Sequence changes in a nanobody designed against thioredoxin

The target is thioredoxin from Oscillospiraceae.

Target sequence: MIVNLDKNSFKTAIQSEKPILVDFWASWCAPCMMQGEILHQLDEKYPDLQIGKVNVDENRELAMQFRVDSIPTMILFKNNKPLELLIGLRPTDALLELFKKHGASV

Starting nanobody, numbered sequentially along the chain: QVQLQESGGGLVQAGGSLRLSCAASGNTSRIEVYGWYRQAPGKEREFVAGIYDDLTVSADSVKGRFTISRDNAKNTVYLQMNSLKPEDTAVYYCAAANPNGATAYWGQGTQVTVSS

Backbone model:
Amino acid sequence: MIVNLDKNSFKTAIQSEKPILVDFWASWCAPCMMQGEILHQLDEKYPDLQIGKVNVDENRELAMQFRVDSIPTMILFKNNKPLELLIGLRPTDALLELFKKHGASV
Amino acid sequence: QVQLQESGGGLVQAGGSLRLSCAASGNTSRIEVYGWYRQAPGKEREFVAGIYDDLTVSADSVKGRFTISRDNAKNTVYLQMNSLKPEDTAVYYCAAANPNGATAYWGQGTQVTVSS
């Protein structure tokens, strides 16, 4: 499931006992749009994987808090802890490996 | 600075084919991601296909019909568009960026019109 996150829903989402991948993006960022399509297709194949999207123009405080200074950047969270940091565009198989590593059923 | 020039658009009947080209010039040494995007009247711009090294991705709406490819010797990216449908009618834009860069370069766009 892909959900758009703001400051409040982000705080709740990262507390999950299942891993959630959070994608920091902006509409003016062409490689972010490509990453978004990769995430969409991952979600279609594995709908139980948790994916959150944070628009950095609408959520500048969150981007600053996690020191997101380039996009796309993805962070994998579980139990309120950042477990993986991915700077730049990543293919489906790389993302799937990280979900498996952190206990997702795929 | 990078300049992108699209070509190959035009009018085509449904079921037909077109090949779009995007020639990149200027300082392309840090440009590794290329993509095609489209915008139909009254709609937001949407991703069509992208290429980064060996990775290619196409939107579900064009999967199996459109193929992105790259000729590094000519510094050119292509979009082969087969089995065209009226809903493919849009202005098609080429974009180029580094994989983690905020800066993207955009072409001027080329019109594709698919008649029924």

Every structure and binding outcome described here is computed rather than measured.

Design 1, p.Tyr52Leu + p.Ala97Lys, ranks far lower than the starting nanobody, which remains the current lead. Originally, Tyr52 in CDR2 rests against target Leu89, and Ala97 in CDR3 against target Pro31. The variant cannot be placed reliably. Losing the aromatic ring or forcing a long, charged chain against the proline could each be responsible.

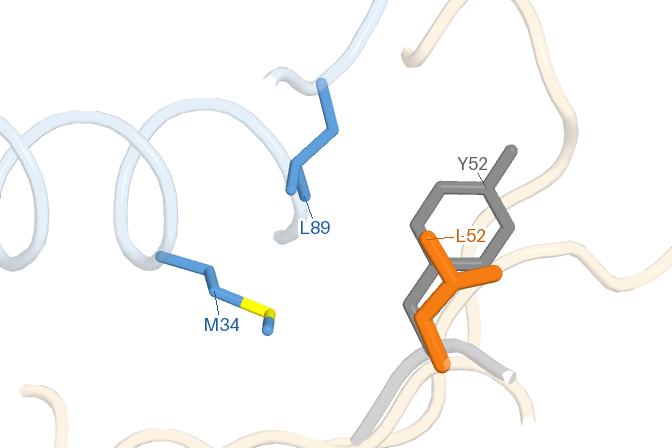
The p.Tyr52Leu change overlaid on the earlier pose, with the old side chain gray, the new one orange, and target Met34 and Leu89 blue. These views use one predicted model apiece and draw its polar contacts as dashes; the text goes by what most predictions agree on, which may be fewer bonds.

Design 2, p.Gly50Tyr, has far lower predicted affinity than the current lead. Gly50 in CDR2 grazes target Met34, and with tyrosine no dependable binding mode emerges. There may be too little room for a ring here.

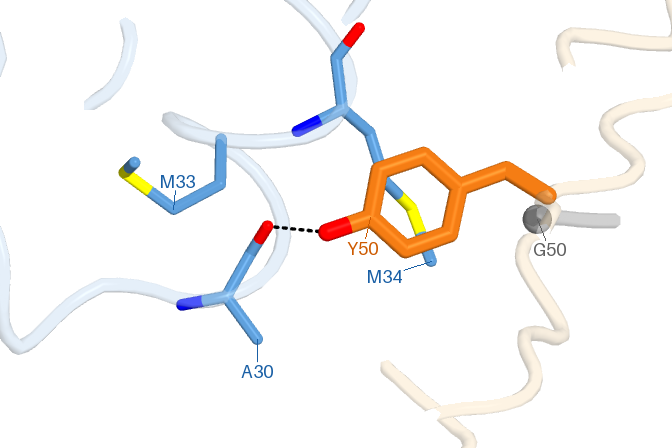
The p.Gly50Tyr change with target Ala30, Met33 and Met34.

Design 3, p.Gly50Gln, also ranks far lower. Its placement is again uncertain. Glutamine is slimmer and more flexible than tyrosine, so the two results suggest that the space beside target Met34 excludes long side chains as well as rings.

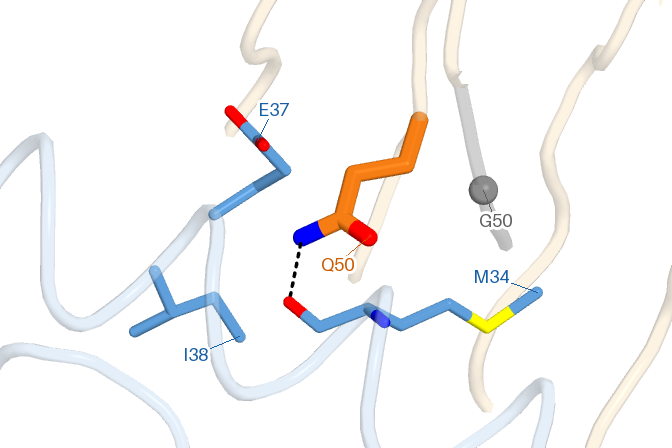
The p.Gly50Gln change with target Met34, Glu37 and Ile38.

Design 4, p.Tyr52Arg + p.Ala97Lys, is predicted to be very harmful. Positive charges replace the binder's nonpolar contacts with target Leu89 and Pro31, and no convincing complex results. Lys97 is shared with design 1, which makes it suspect without isolating its effect.

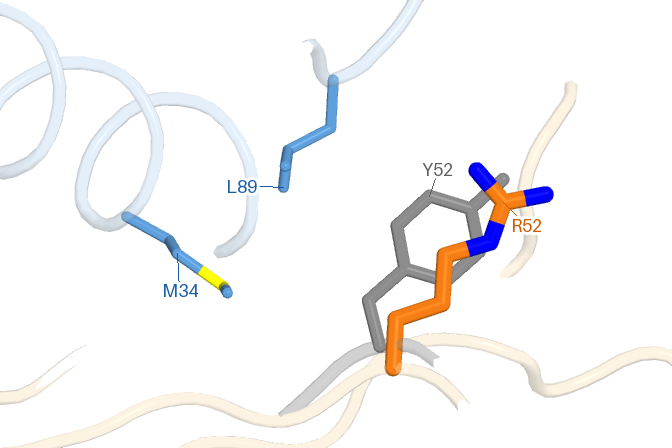
The p.Tyr52Arg change overlaid on the earlier pose, with target Met34 and Leu89.

Design 5, p.Asn98Arg + p.Asn100Asp, ranks higher and becomes the current lead. In CDR3, residue 98 only brushes target Pro31 before and after. Asp100, like the asparagine it replaces, skims target Ser70, Ile71, Ile87 and Gly88, though in this model it misses Pro72. These faint contacts do not explain the gain, and neither change can be credited alone.

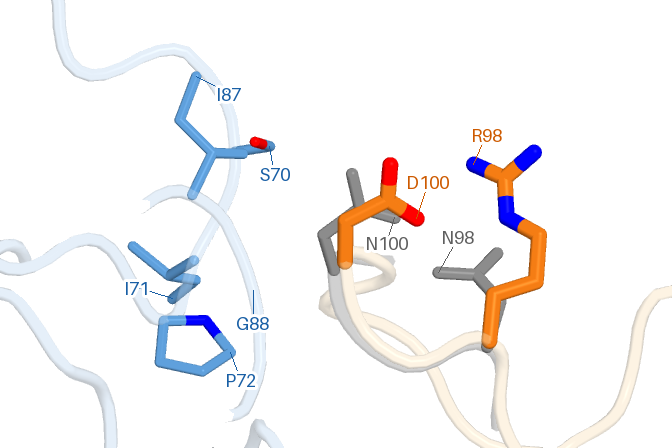
The p.Asn98Arg + p.Asn100Asp changes with target Ser70, Ile71, Pro72, Ile87 and Gly88.

With design 6, p.Gly50Lys + p.Pro99Phe, predicted affinity is far lower. In the current lead, Pro99 of CDR3 forms a main-chain hydrogen bond with the backbone of target Leu89; the variant's contacts cannot be assigned. Lys50 fits the pattern of crowding near target Met34, although Phe99 may contribute.

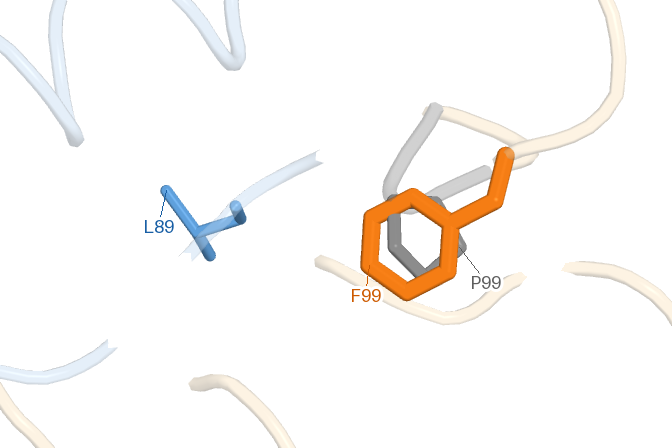
The p.Pro99Phe change overlaid on the earlier pose, with target Leu89.

Design 7, p.Val57Phe + p.Pro99Ile, ranks far lower. Val57 in CDR2 nestles against Met34, Glu37 and Ile38 of a target helix, whereas the variant has no trustworthy orientation. Phenylalanine may overfill that site, or removing proline may loosen the loop that bonds to target Leu89.

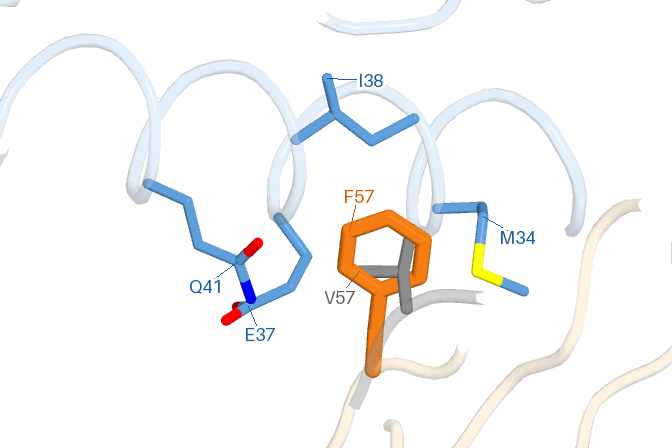
The p.Val57Phe change with target Met34, Glu37, Ile38 and Gln41.

Design 8, p.Ala104Asn, is predicted to be helpful and is carried forward. Ala104 in CDR3 scarcely reaches target Ala30, while asparagine hydrogen-bonds to the backbone of target Trp28 and Ala30. The gain probably comes from a short, neutral amide pairing with exposed main-chain groups.

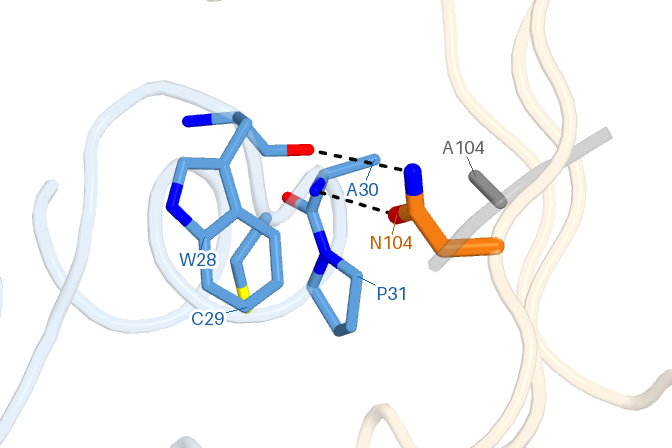
The p.Ala104Asn change with target Trp28, Cys29, Ala30 and Pro31.

Design 9, p.Ser58Tyr + p.Arg98Ser, has higher predicted affinity and takes over as the current lead. Residue 58 in CDR2 keeps the hydrogen bond from its backbone to target Gln41, and residue 98 stays in marginal contact with target Pro31. Elsewhere, binder Asn104 loses its bond to target Trp28. The contacts leave the improvement unexplained.

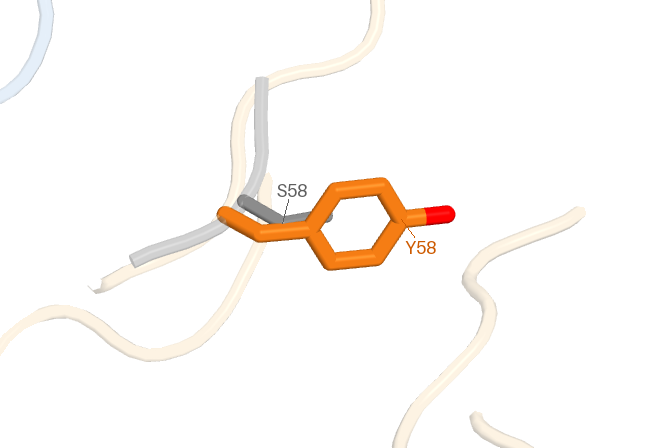
The p.Ser58Tyr change, with no target residue near enough to draw.

Design 10, p.Tyr58Leu, is predicted to be harmless, ranking about level with the current lead, and is not retained. The bond to target Gln41 persists, as expected for one made through the binder's backbone, and framework Asp60 gains a hydrogen bond to the same glutamine. An aromatic ring at position 58 thus appears dispensable.

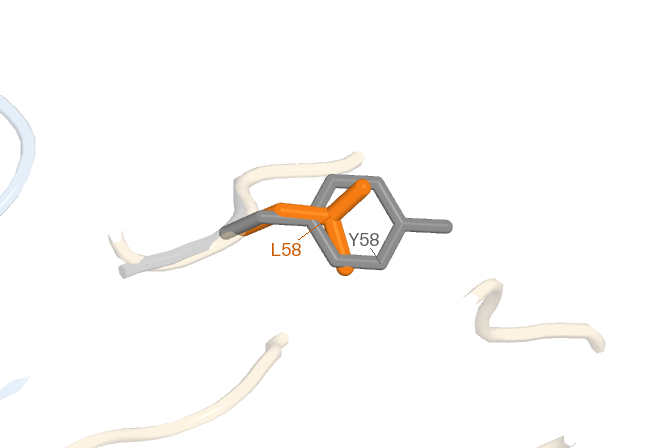
The p.Tyr58Leu change, with no target residue near enough to draw.

Design 11, p.Asp100Val + p.Asn104Phe, ranks far lower. Phe104 lies against target Trp28, Cys29 and Pro31 but gives up the hydrogen bond to Ala30. Val100 retains only glancing contact with target Ile87 and Gly88, and binder Leu55 loses its packing against target Met34. The added nonpolar surface seems a poor exchange for the polar groups, though the cost cannot be divided between the changes.

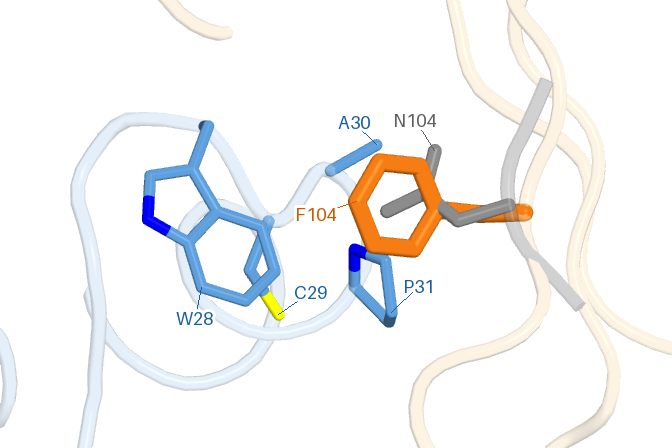
The p.Asn104Phe change with target Trp28, Cys29, Ala30 and Pro31.

Design 12, p.Leu55Phe + p.Ala59Glu, leaves predicted affinity about the same, so the current lead stands. In CDR2, Phe55 keeps leucine's contacts with target Met34 and Pro91 and adds Ile38. Glu59 presses against target Glu37, which alanine hardly reaches, and binder Lys63 gains a hydrogen bond to target Gln41. Repulsion between the glutamates might offset these additions.

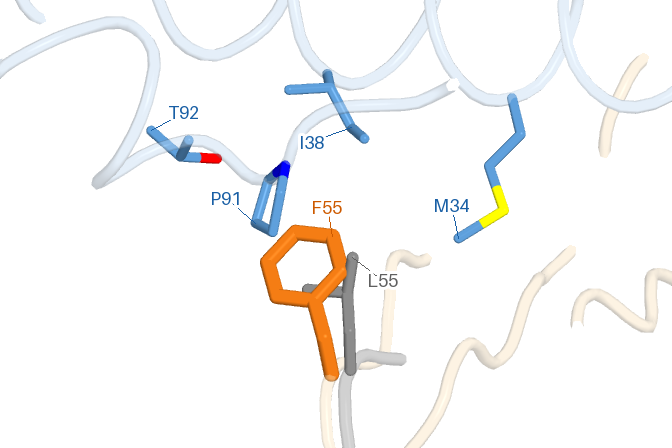
The p.Leu55Phe change with target Met34, Ile38, Pro91 and Thr92.

Design 13, p.Val33Ser + p.Asp100Pro, is predicted to be harmful. Val33 in CDR1 sits against target Leu89, whereas serine merely grazes it, along with target Pro31 and Met34. Pro100 makes no consistent contact. The hydrogen bonds from binder Pro99 to target Leu89 and from binder Trp106 to target Trp28 disappear, as does the packing of binder Leu55 against target Met34. New contacts, of binder Tyr52 with target Met34 and Ile38 and of binder Asn104 with target Ala30, apparently do not compensate. Reduced nonpolar cover or a loop distorted by proline could be the cause.

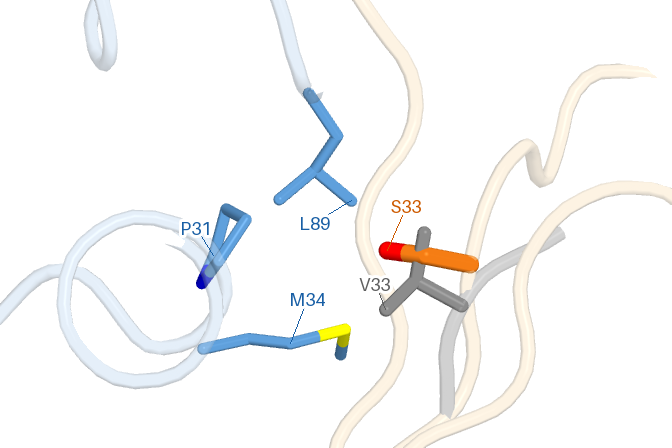
The p.Val33Ser change with target Pro31, Met34 and Leu89.

Design 14, p.Pro99Asn, ranks about the same and is not adopted. Asparagine preserves the main-chain bond to target Leu89, adds a hydrogen bond to that residue's backbone, and fits against target Gly88 and Leu89. Binder Val33 meanwhile loses its hold on that leucine, so gains and losses may cancel. Proline itself appears not to be essential.

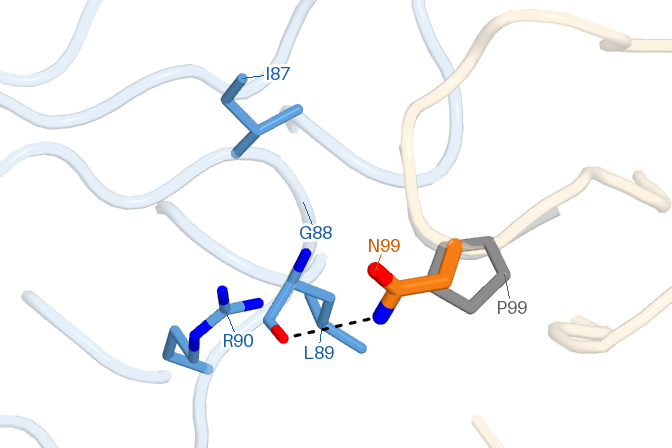
The p.Pro99Asn change with target Ile87, Gly88, Leu89 and Arg90.

For design 15, p.Asn104Asp, predicted affinity is lower. Aspartate still hydrogen-bonds to the backbone of target Ala30 and also packs against that residue, so the contacts alone do not account for the drop. Because the side chains are similar in shape, plausible causes are the cost of partly burying a charge and the loss of the amide's hydrogen-bond donor.

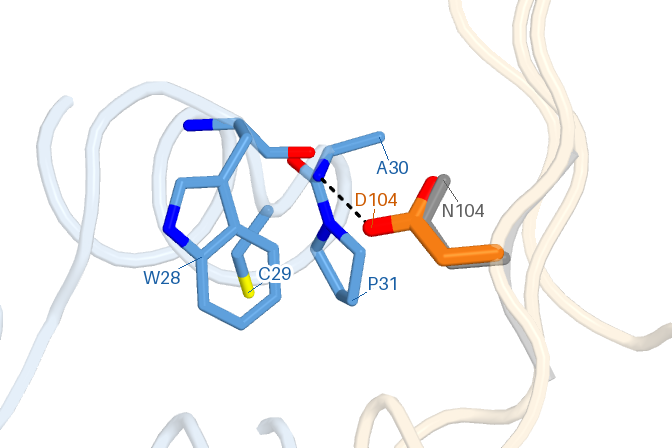
The p.Asn104Asp change with target Trp28, Cys29, Ala30 and Pro31.

Design 16, p.Ser98Phe + p.Asp100Thr, ranks far lower. Phe98, like serine, only brushes target Pro31, while Thr100 trades aspartate's scattered light contacts for packing against target Ile87. Binder Ala102 gains contact with target Trp28, and binder Asn104 with target Ala30 and Pro31. These additions do not explain the loss. Every design that replaces Asp100 ranks lower, but each carries a second change.

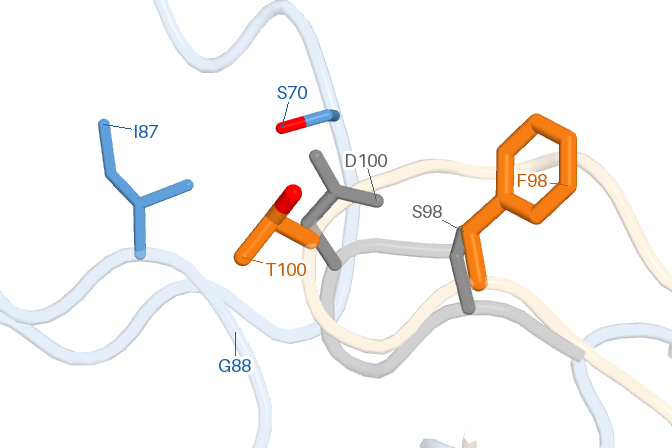
The p.Ser98Phe + p.Asp100Thr changes with target Ser70, Ile87 and Gly88.

The best overall is design 9, which differs from the start by p.Ser58Tyr + p.Asn98Ser + p.Asn100Asp + p.Ala104Asn. It ranks far higher than the starting nanobody, and its interface is predicted with confidence.

Its sequence: QVQLQESGGGLVQAGGSLRLSCAASGNTSRIEVYGWYRQAPGKEREFVAGIYDDLTVYADSVKGRFTISRDNAKNTVYLQMNSLKPEDTAVYYCAAASPDGATNYWGQGTQVTVSS

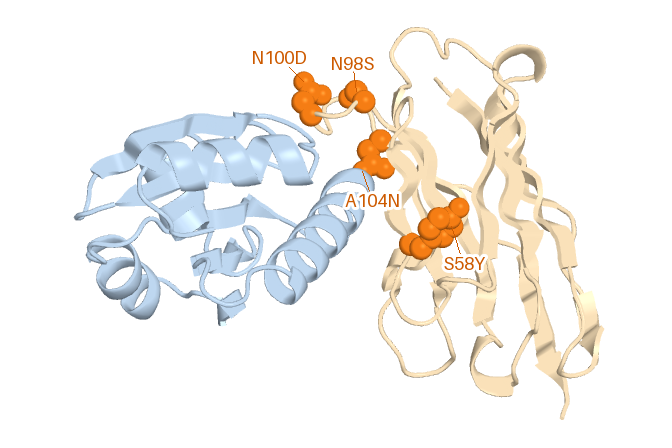
The whole final complex, with the target pale blue, the binder pale orange and the side chains that differ from the start as orange spheres.

Against this target, the predictions favor a largely nonpolar interface supported by hydrogen bonds involving the backbone. Binder Phe47, Leu55 and Val57 cover the target helix around Met34, binder Val33 and Tyr52 cover target Leu89, and the small binder Ala97 meets target Pro31. Framework Tyr37 and Trp106 bond to the backbone of target Ala30 and Trp28, respectively, and framework Asp60 bonds to target His40 despite lying near target Glu37 and Glu44.

The clearest predicted preference is for a neutral amide at binder position 104, where asparagine outranks both alanine and aspartate. Glycine is favored at 50 and, less certainly, aspartate at 100. Positions 58 and 99 bond through their main chains to target Gln41 and Leu89, and tolerate leucine and asparagine, respectively. The predictions argue against large side chains at 50 and, from combined changes only, against lysine at 97, phenylalanine at 57 or 104, and serine at 33. Added contacts alone are no assurance of higher predicted affinity.